Client: The target is a MoaF-like domain-containing protein from Alphaproteobacteria.

Target sequence: MDHNDIIGVRYGFVYSDETYLIEVLTDTAVRWTRTEGKDAGQSDTEQYVFSSLTEDMFMLTWIEADGLGLSNVFQLSDGTLTTHANVGRDVFVNPGKLNLM

Starting minibinder: MRMLDFFASLFNNVVNSAQLTNGPQSSILEMILRRLQEMRESGDYSEEEEEEIEELMERVMRRMRELAAQ

Computed backbone of the complex, before any changes:
Amino acid sequence: MDHNDIIGVRYGFVYSDETYLIEVLTDTAVRWTRTEGKDAGQSDTEQYVFSSLTEDMFMLTWIEADGLGLSNVFQLSDGTLTTHANVGRDVFVNPGKLNLM
Amino acid sequence: MRMLDFFASLFNNVVNSAQLTNGPQSSILEMILRRLQEMRESGDYSEEEEEEIEELMERVMRRMRELAAQ
Repeated sequence: MDHNDIIGVRYGFVYSDETYLIEVLTDTAVRWTRTEGKDAGQSDTEQYVFSSLTEDMFMLTWIEADGLGLSNVFQLSDGTLTTHANVGRDVFVNPGKLNLM
Repeated sequence: MRMLDFFASLFNNVVNSAQLTNGPQSSILEMILRRLQEMRESGDYSEEEEEEIEELMERVMRRMRELAAQ
């Protein structure tokens, strides 16, 4: 994946039954938005780091204001987003699915 | 996303996973519970958010008791 290929792109995804939108605003800014449910419209903008992994897989990494560290692995070929999260010294993995937007 | 929202999503995925046996599931739930307790004790959350944290903690503890009874 070329970093420029994802700038301006919107990625919808679902964890279990919660739906989010990730917007790659610039080469350093990403915005997530909760798109359904009780808190629909909840949003924030973060600074991210990009890594290309394969021609159809890339990773975006950022830290939320509350200290939740996220490394989101996007695999476009099978429509998955896998989140690796850090909270202090604890590490978690949370799988999700990409939606076509 | 809020840390609380992440843990709620993770809890749902863990309890619905066909691949996690009781031991590994209990280990993850214990880690989630410990972090939720720290969040509640931090004082960093609104009264509404603290109620959400307590509700999720109760769900996690109930699931852990179910696993221990199997």

Consultant: All structures and binding changes here are computed predictions, unconfirmed by measurement.

Client: Should the binder edit p.Ser9Tyr go into affinity maturation?

Consultant: No; it is predicted to undermine binding severely. Ser9, in helix 1, rests against target Tyr15 and hydrogen-bonds to target Asn94. With tyrosine there is no reliable bound structure, perhaps because the ring lacks room. The starting design remains the reference.

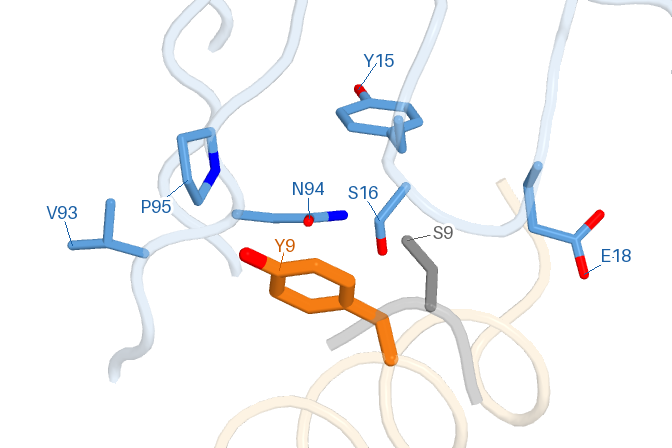
p.Ser9Tyr near target Tyr15 and Asn94, with the old side chain gray, the new one orange and target residues blue. Here and below, any dashes link polar atoms that lie close in one sampled model; the description keeps to bonds found in a majority of the models.

Client: Does p.Asn12Gln with p.Arg35Leu enhance binding?

Consultant: No, predicted binding falls. In helix 2, Leu35 still touches target Val87 and Asp90, but loses arginine's hydrogen bond to the former's backbone and salt bridge to the latter. Binder position 12 only grazes the target either way, so losing Arg35 is the likelier cause, though unproven.

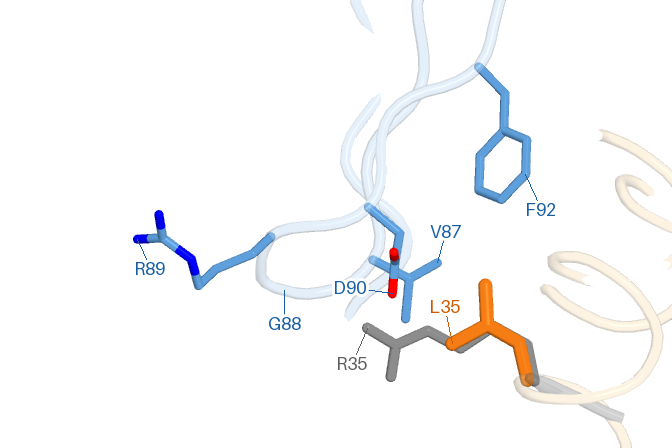
p.Arg35Leu beside target Val87, Asp90 and Phe92.

Client: What would you anticipate from p.Met3Leu with p.Glu30Ala?

Consultant: A steep predicted decline. At the start of helix 1, Met3 lies against target Asp66, Gly67, Leu68 and Val87. Leucine keeps the backbone hydrogen bond to Asp66 but packs against only the last two. Binder position 30 has no lasting contact, so leucine's shape may be responsible.

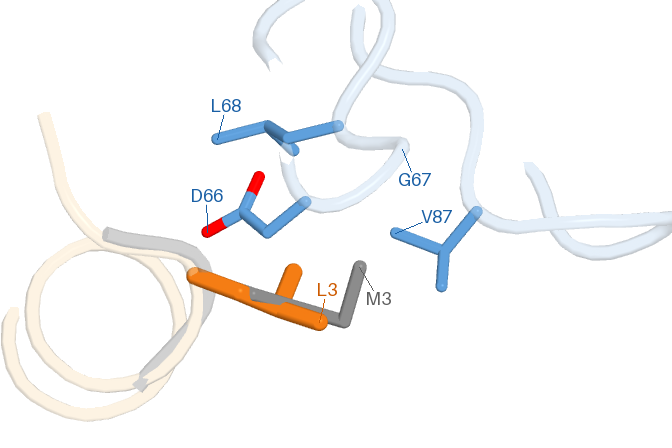
p.Met3Leu among target Asp66, Gly67, Leu68 and Val87.

Client: Is p.Arg2Asn with p.Asp5Glu an improvement or a regression?

Consultant: A large predicted regression. In the binder's opening loop, Asn2 loses arginine's salt bridge to target Asp39. Glu5 keeps the bridge to target Arg34 and hydrogen-bonds to target Tyr20, but brings negative charge near Asp39. Either edit could hurt.

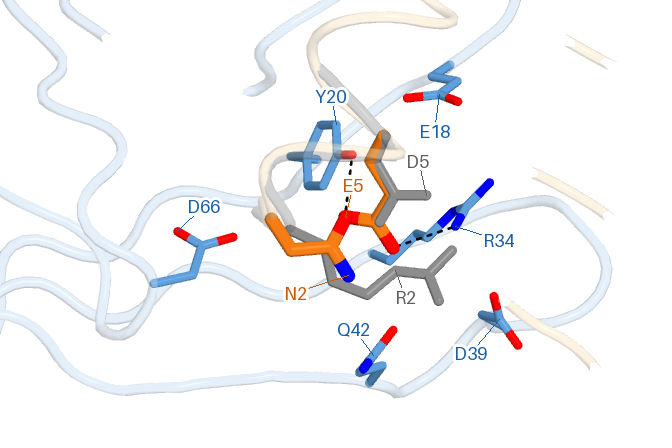
p.Arg2Asn and p.Asp5Glu with target Tyr20, Arg34 and Asp39.

Client: Should p.Met3Lys go forward?

Consultant: No; it is expected to weaken binding. Lysine adds a hydrogen bond to the backbone of target Asp66 but leaves target Gly67 and Leu68, which suggests that the polar gain cannot repay the lost packing.

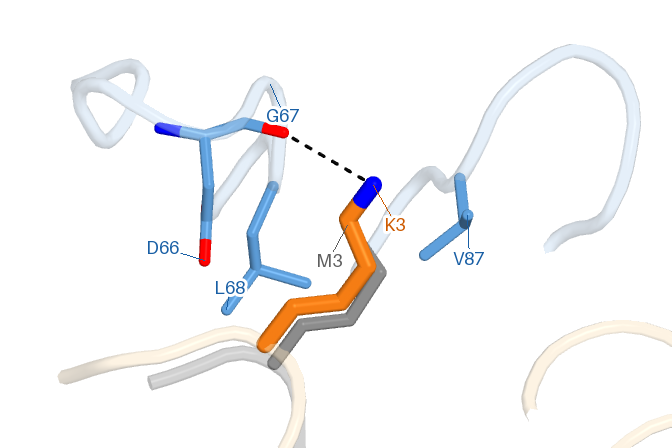
p.Met3Lys near target Asp66, Leu68 and Val87.

Client: Does p.Phe7Ile strengthen binding?

Consultant: No, modelled binding drops sharply. Phe7, in helix 1, meets target Val87 and Phe92, and the mutant cannot be placed with confidence. This hydrophobic patch probably needs the ring's reach and flat face.

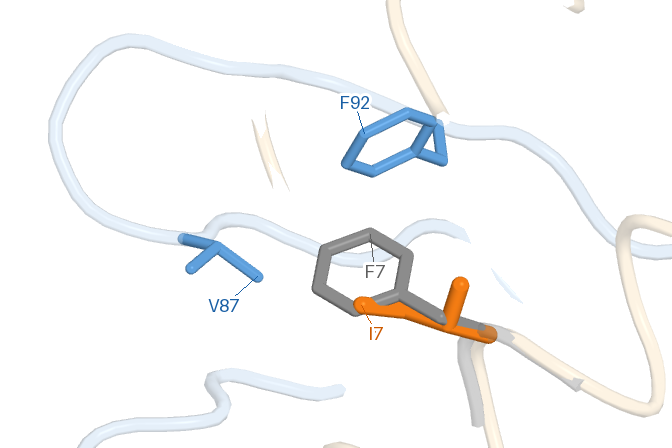
p.Phe7Ile beside target Val87 and Phe92.

Client: What do you expect from p.Ser9Thr?

Consultant: Essentially no predicted change. Threonine, also small and hydroxyl-bearing, preserves the contact with target Tyr15 and the hydrogen bond to target Asn94. The reference keeps serine.

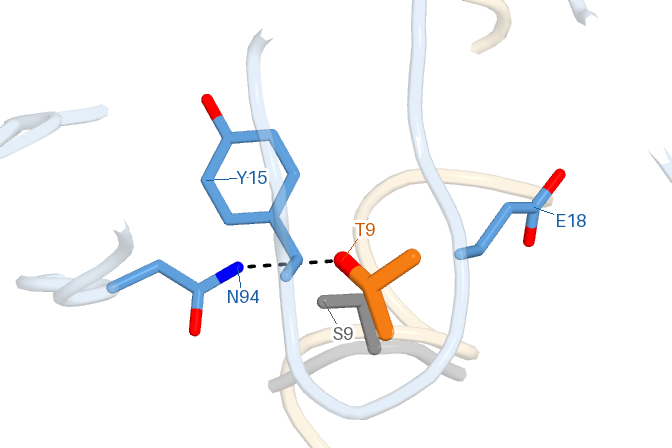
p.Ser9Thr with target Tyr15, Glu18 and Asn94.

Client: Is p.Asp5His a step up or down from the reference?

Consultant: A predicted step up, and this mutant becomes the reference. In helix 1, aspartate's salt bridge to target Arg34 gives way to histidine packing against target Arg34 and Asp39 and hydrogen-bonding to Asp39. A polar ring may suit these mixed charges better. Binder Arg2 also escapes Arg34's like charge and gains contacts with target Trp32, Asp44 and Glu64.

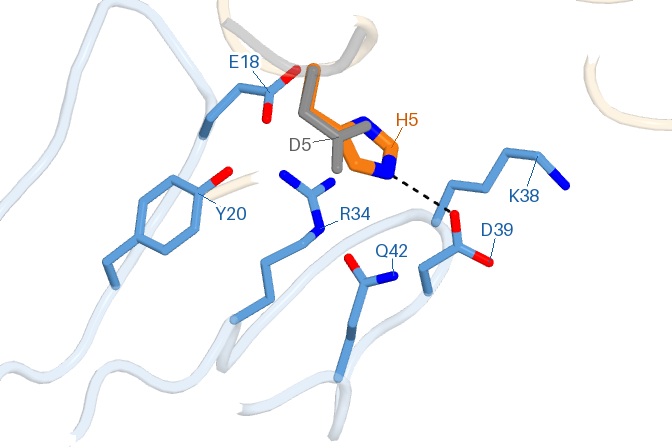
p.Asp5His near target Arg34, Lys38 and Asp39.

Client: Should p.Arg2Glu be included?

Consultant: Optional; predicted binding is about the same, and Arg2 stays. Glutamate trades a salt bridge with target Asp44 for one with target Arg34, keeping the contact with target Trp32 and the backbone hydrogen bond to target Glu64. Either charge finds a partner.

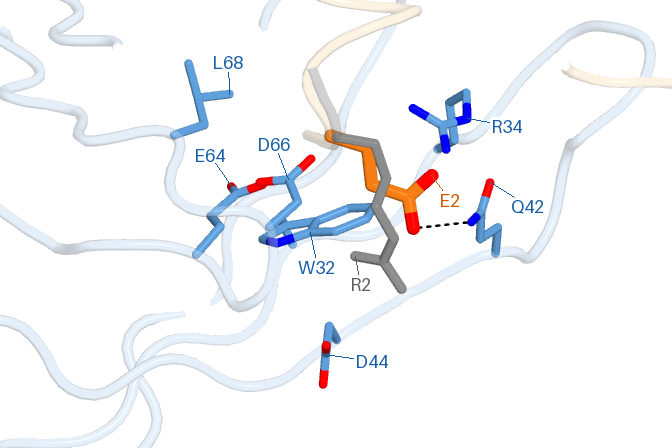
p.Arg2Glu among target Trp32, Arg34, Asp44 and Glu64.

Client: Does p.Ser9Phe enhance binding?

Consultant: No, it greatly reduces computed binding. Serine sits against target Tyr15 and Glu18 while bonding to target Asn94; phenylalanine yields no trustworthy complex. As with tyrosine, crowding is plausible.

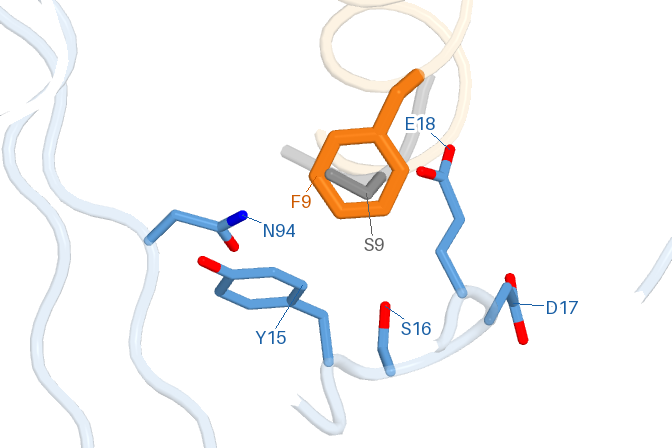
p.Ser9Phe beside target Tyr15, Glu18 and Asn94.

Client: What outcome would you anticipate for p.Met3Asp?

Consultant: A large predicted decline, with no dependable bound structure. A short, charged side chain probably cannot replace methionine against target Leu68 and Val87, and target Asp66 may repel it.

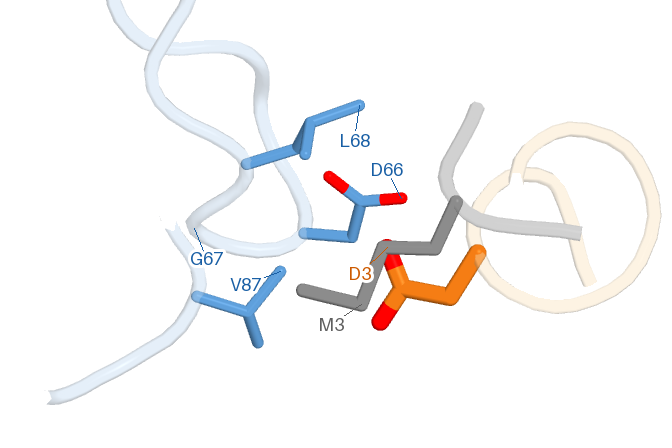
p.Met3Asp near target Asp66, Leu68 and Val87.

Client: Is p.Met3Ile with p.Met31Lys an improvement or a regression?

Consultant: A predicted improvement, so both join His5 in the reference. Ile3 retains target Asp66, Leu68 and Val87 but loses Gly67. Lys31, in helix 2, retains target Phe92 but loses Asp90. Binder Arg2 now also leans on Asp66. These contacts do not clearly explain the gain, and neither edit can take sole credit.

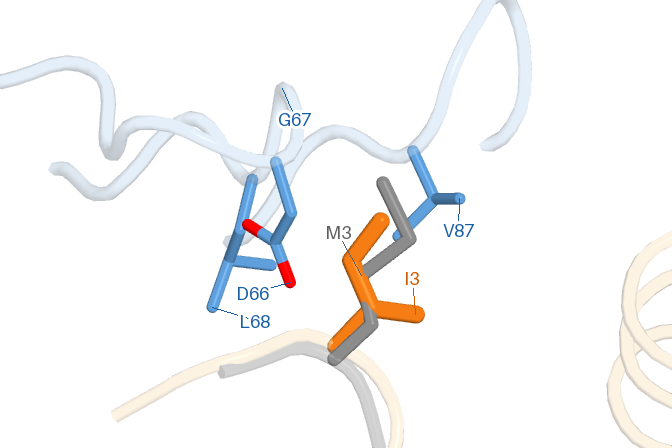
p.Met3Ile among target Asp66, Gly67, Leu68 and Val87.

Client: Should p.Ile32Met with p.Glu52Arg go into affinity maturation?

Consultant: Optional; modelled binding seems unaffected, and the reference stands. Binder position 32 only brushes target Phe92 either way. In helix 3, Arg52 swaps a salt bridge to target Lys38 for one to target Asp39, while binder Glu48 loses its own bridge to Lys38. Gains and losses may cancel.

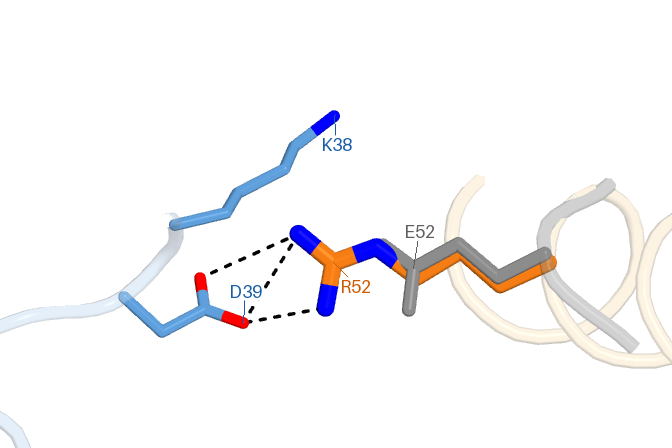
p.Glu52Arg beside target Lys38 and Asp39.

Client: Does p.Ile3Arg improve binding?

Consultant: No, it lowers predicted binding. Like lysine, arginine hydrogen-bonds to the backbone of target Asp66, but it abandons target Leu68 and Val87, again suggesting that hydrophobic contact matters here.

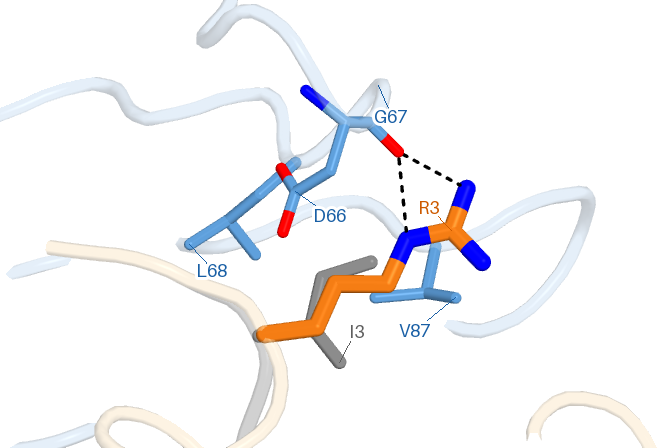
p.Ile3Arg with target Asp66, Leu68 and Val87.

Client: What would p.Asn12Ala with p.Asn13Tyr do?

Consultant: Essentially nothing to predicted binding, so both helix 1 asparagines stay. Ala12 touches target Asp17 instead of hydrogen-bonding to it. Tyr13 gives up hydrogen bonds to target Asn94 and the Pro95 backbone, and lies against that proline. Packing may compensate, or those bonds may contribute little.

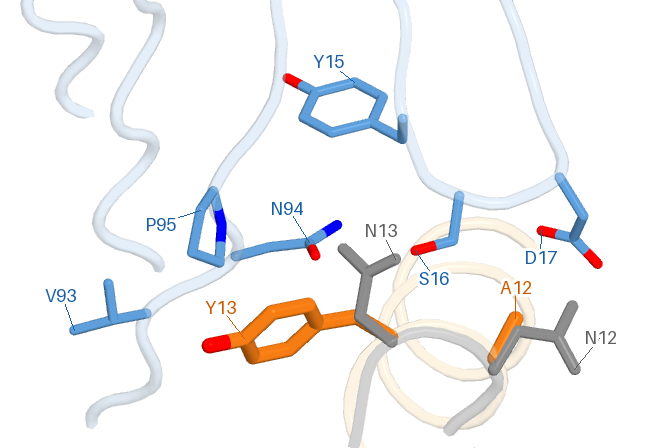
p.Asn12Ala and p.Asn13Tyr near target Asp17, Asn94 and Pro95.

Client: Is p.Arg2Ala with p.Glu52Gln better or worse than the reference?

Consultant: Neither; the mutant is predicted to perform on par and is not adopted. Ala2 loses salt bridges to target Asp44 and Glu64 but keeps its backbone hydrogen bond to Glu64. Gln52 sheds both the attraction to target Lys38 and the like charge beside target Asp39. These charges seem to offer little net benefit.

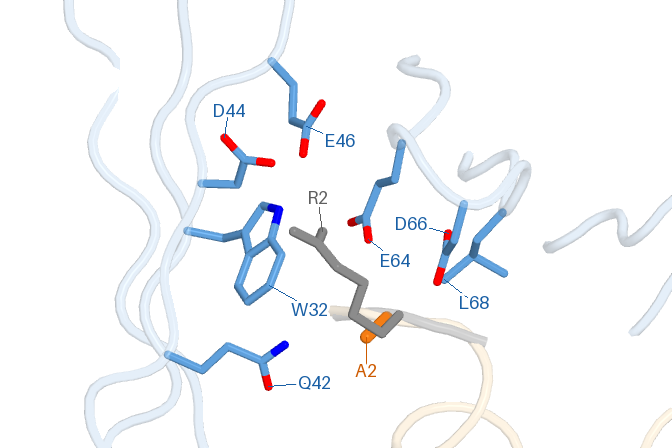
p.Arg2Ala among target Trp32, Asp44 and Glu64.

Client: Should p.Glu52Arg go in alone?

Consultant: Optional; computed binding is much the same, and Glu52 stays. Its salt bridge again moves from target Lys38 to target Asp39, and binder Glu48 loses its bridge while binder Arg2 gains one to target Glu46, apparently an even trade.

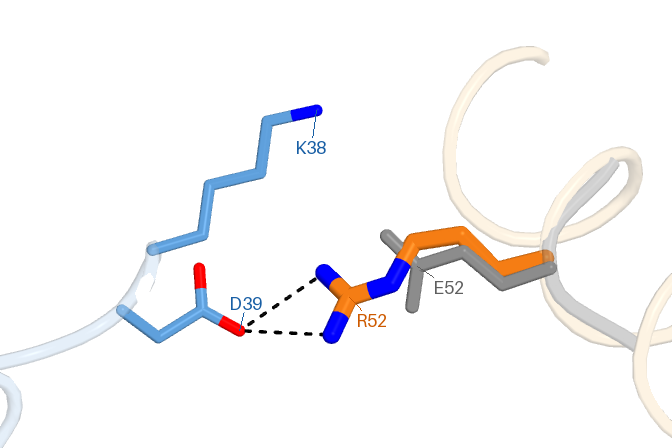
p.Glu52Arg with target Lys38 and Asp39.

Client: Which design is best overall?

Consultant: The one carrying p.Met3Ile, p.Asp5His and p.Met31Lys. It is predicted to bind better than the start, with a confidently modelled interface.

Final sequence: MRILHFFASLFNNVVNSAQLTNGPQSSILEKILRRLQEMRESGDYSEEEEEEIEELMERVMRRMRELAAQ

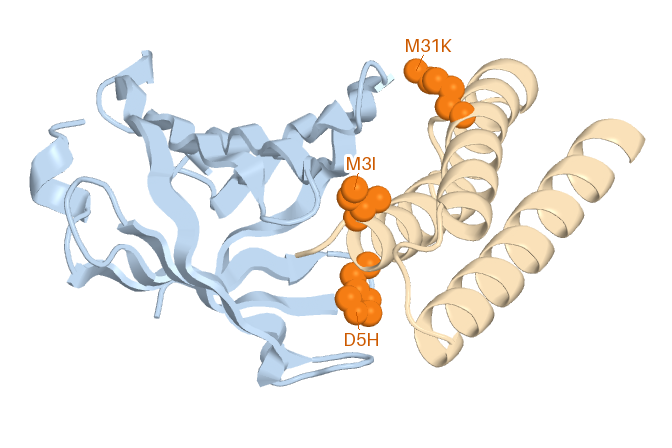
The final complex, with the target pale blue, the binder pale orange and side chains that differ from the start as orange spheres.

Client: What does this target want from a binder?

Consultant: The predictions favor a hydrophobic face on helix 1, where Ile3, Phe6, Phe7 and Leu10 cover target strand residues Leu68, Ala85, Val87 and Phe92, although Phe6 and Leu10 are never varied. They favor methionine at binder position 3, or isoleucine alongside Lys31; histidine at 5; phenylalanine at 7; serine or threonine at 9 for target Asn94; and probably arginine at 35 for target Asp90. Binder positions 2, 12, 13, 32 and 52 look more tolerant.

They argue against aromatic rings at 9, isoleucine at 7, and charged residues or probably leucine at 3, as well as pairing Asn2 with Glu5 or Gln12 with Leu35.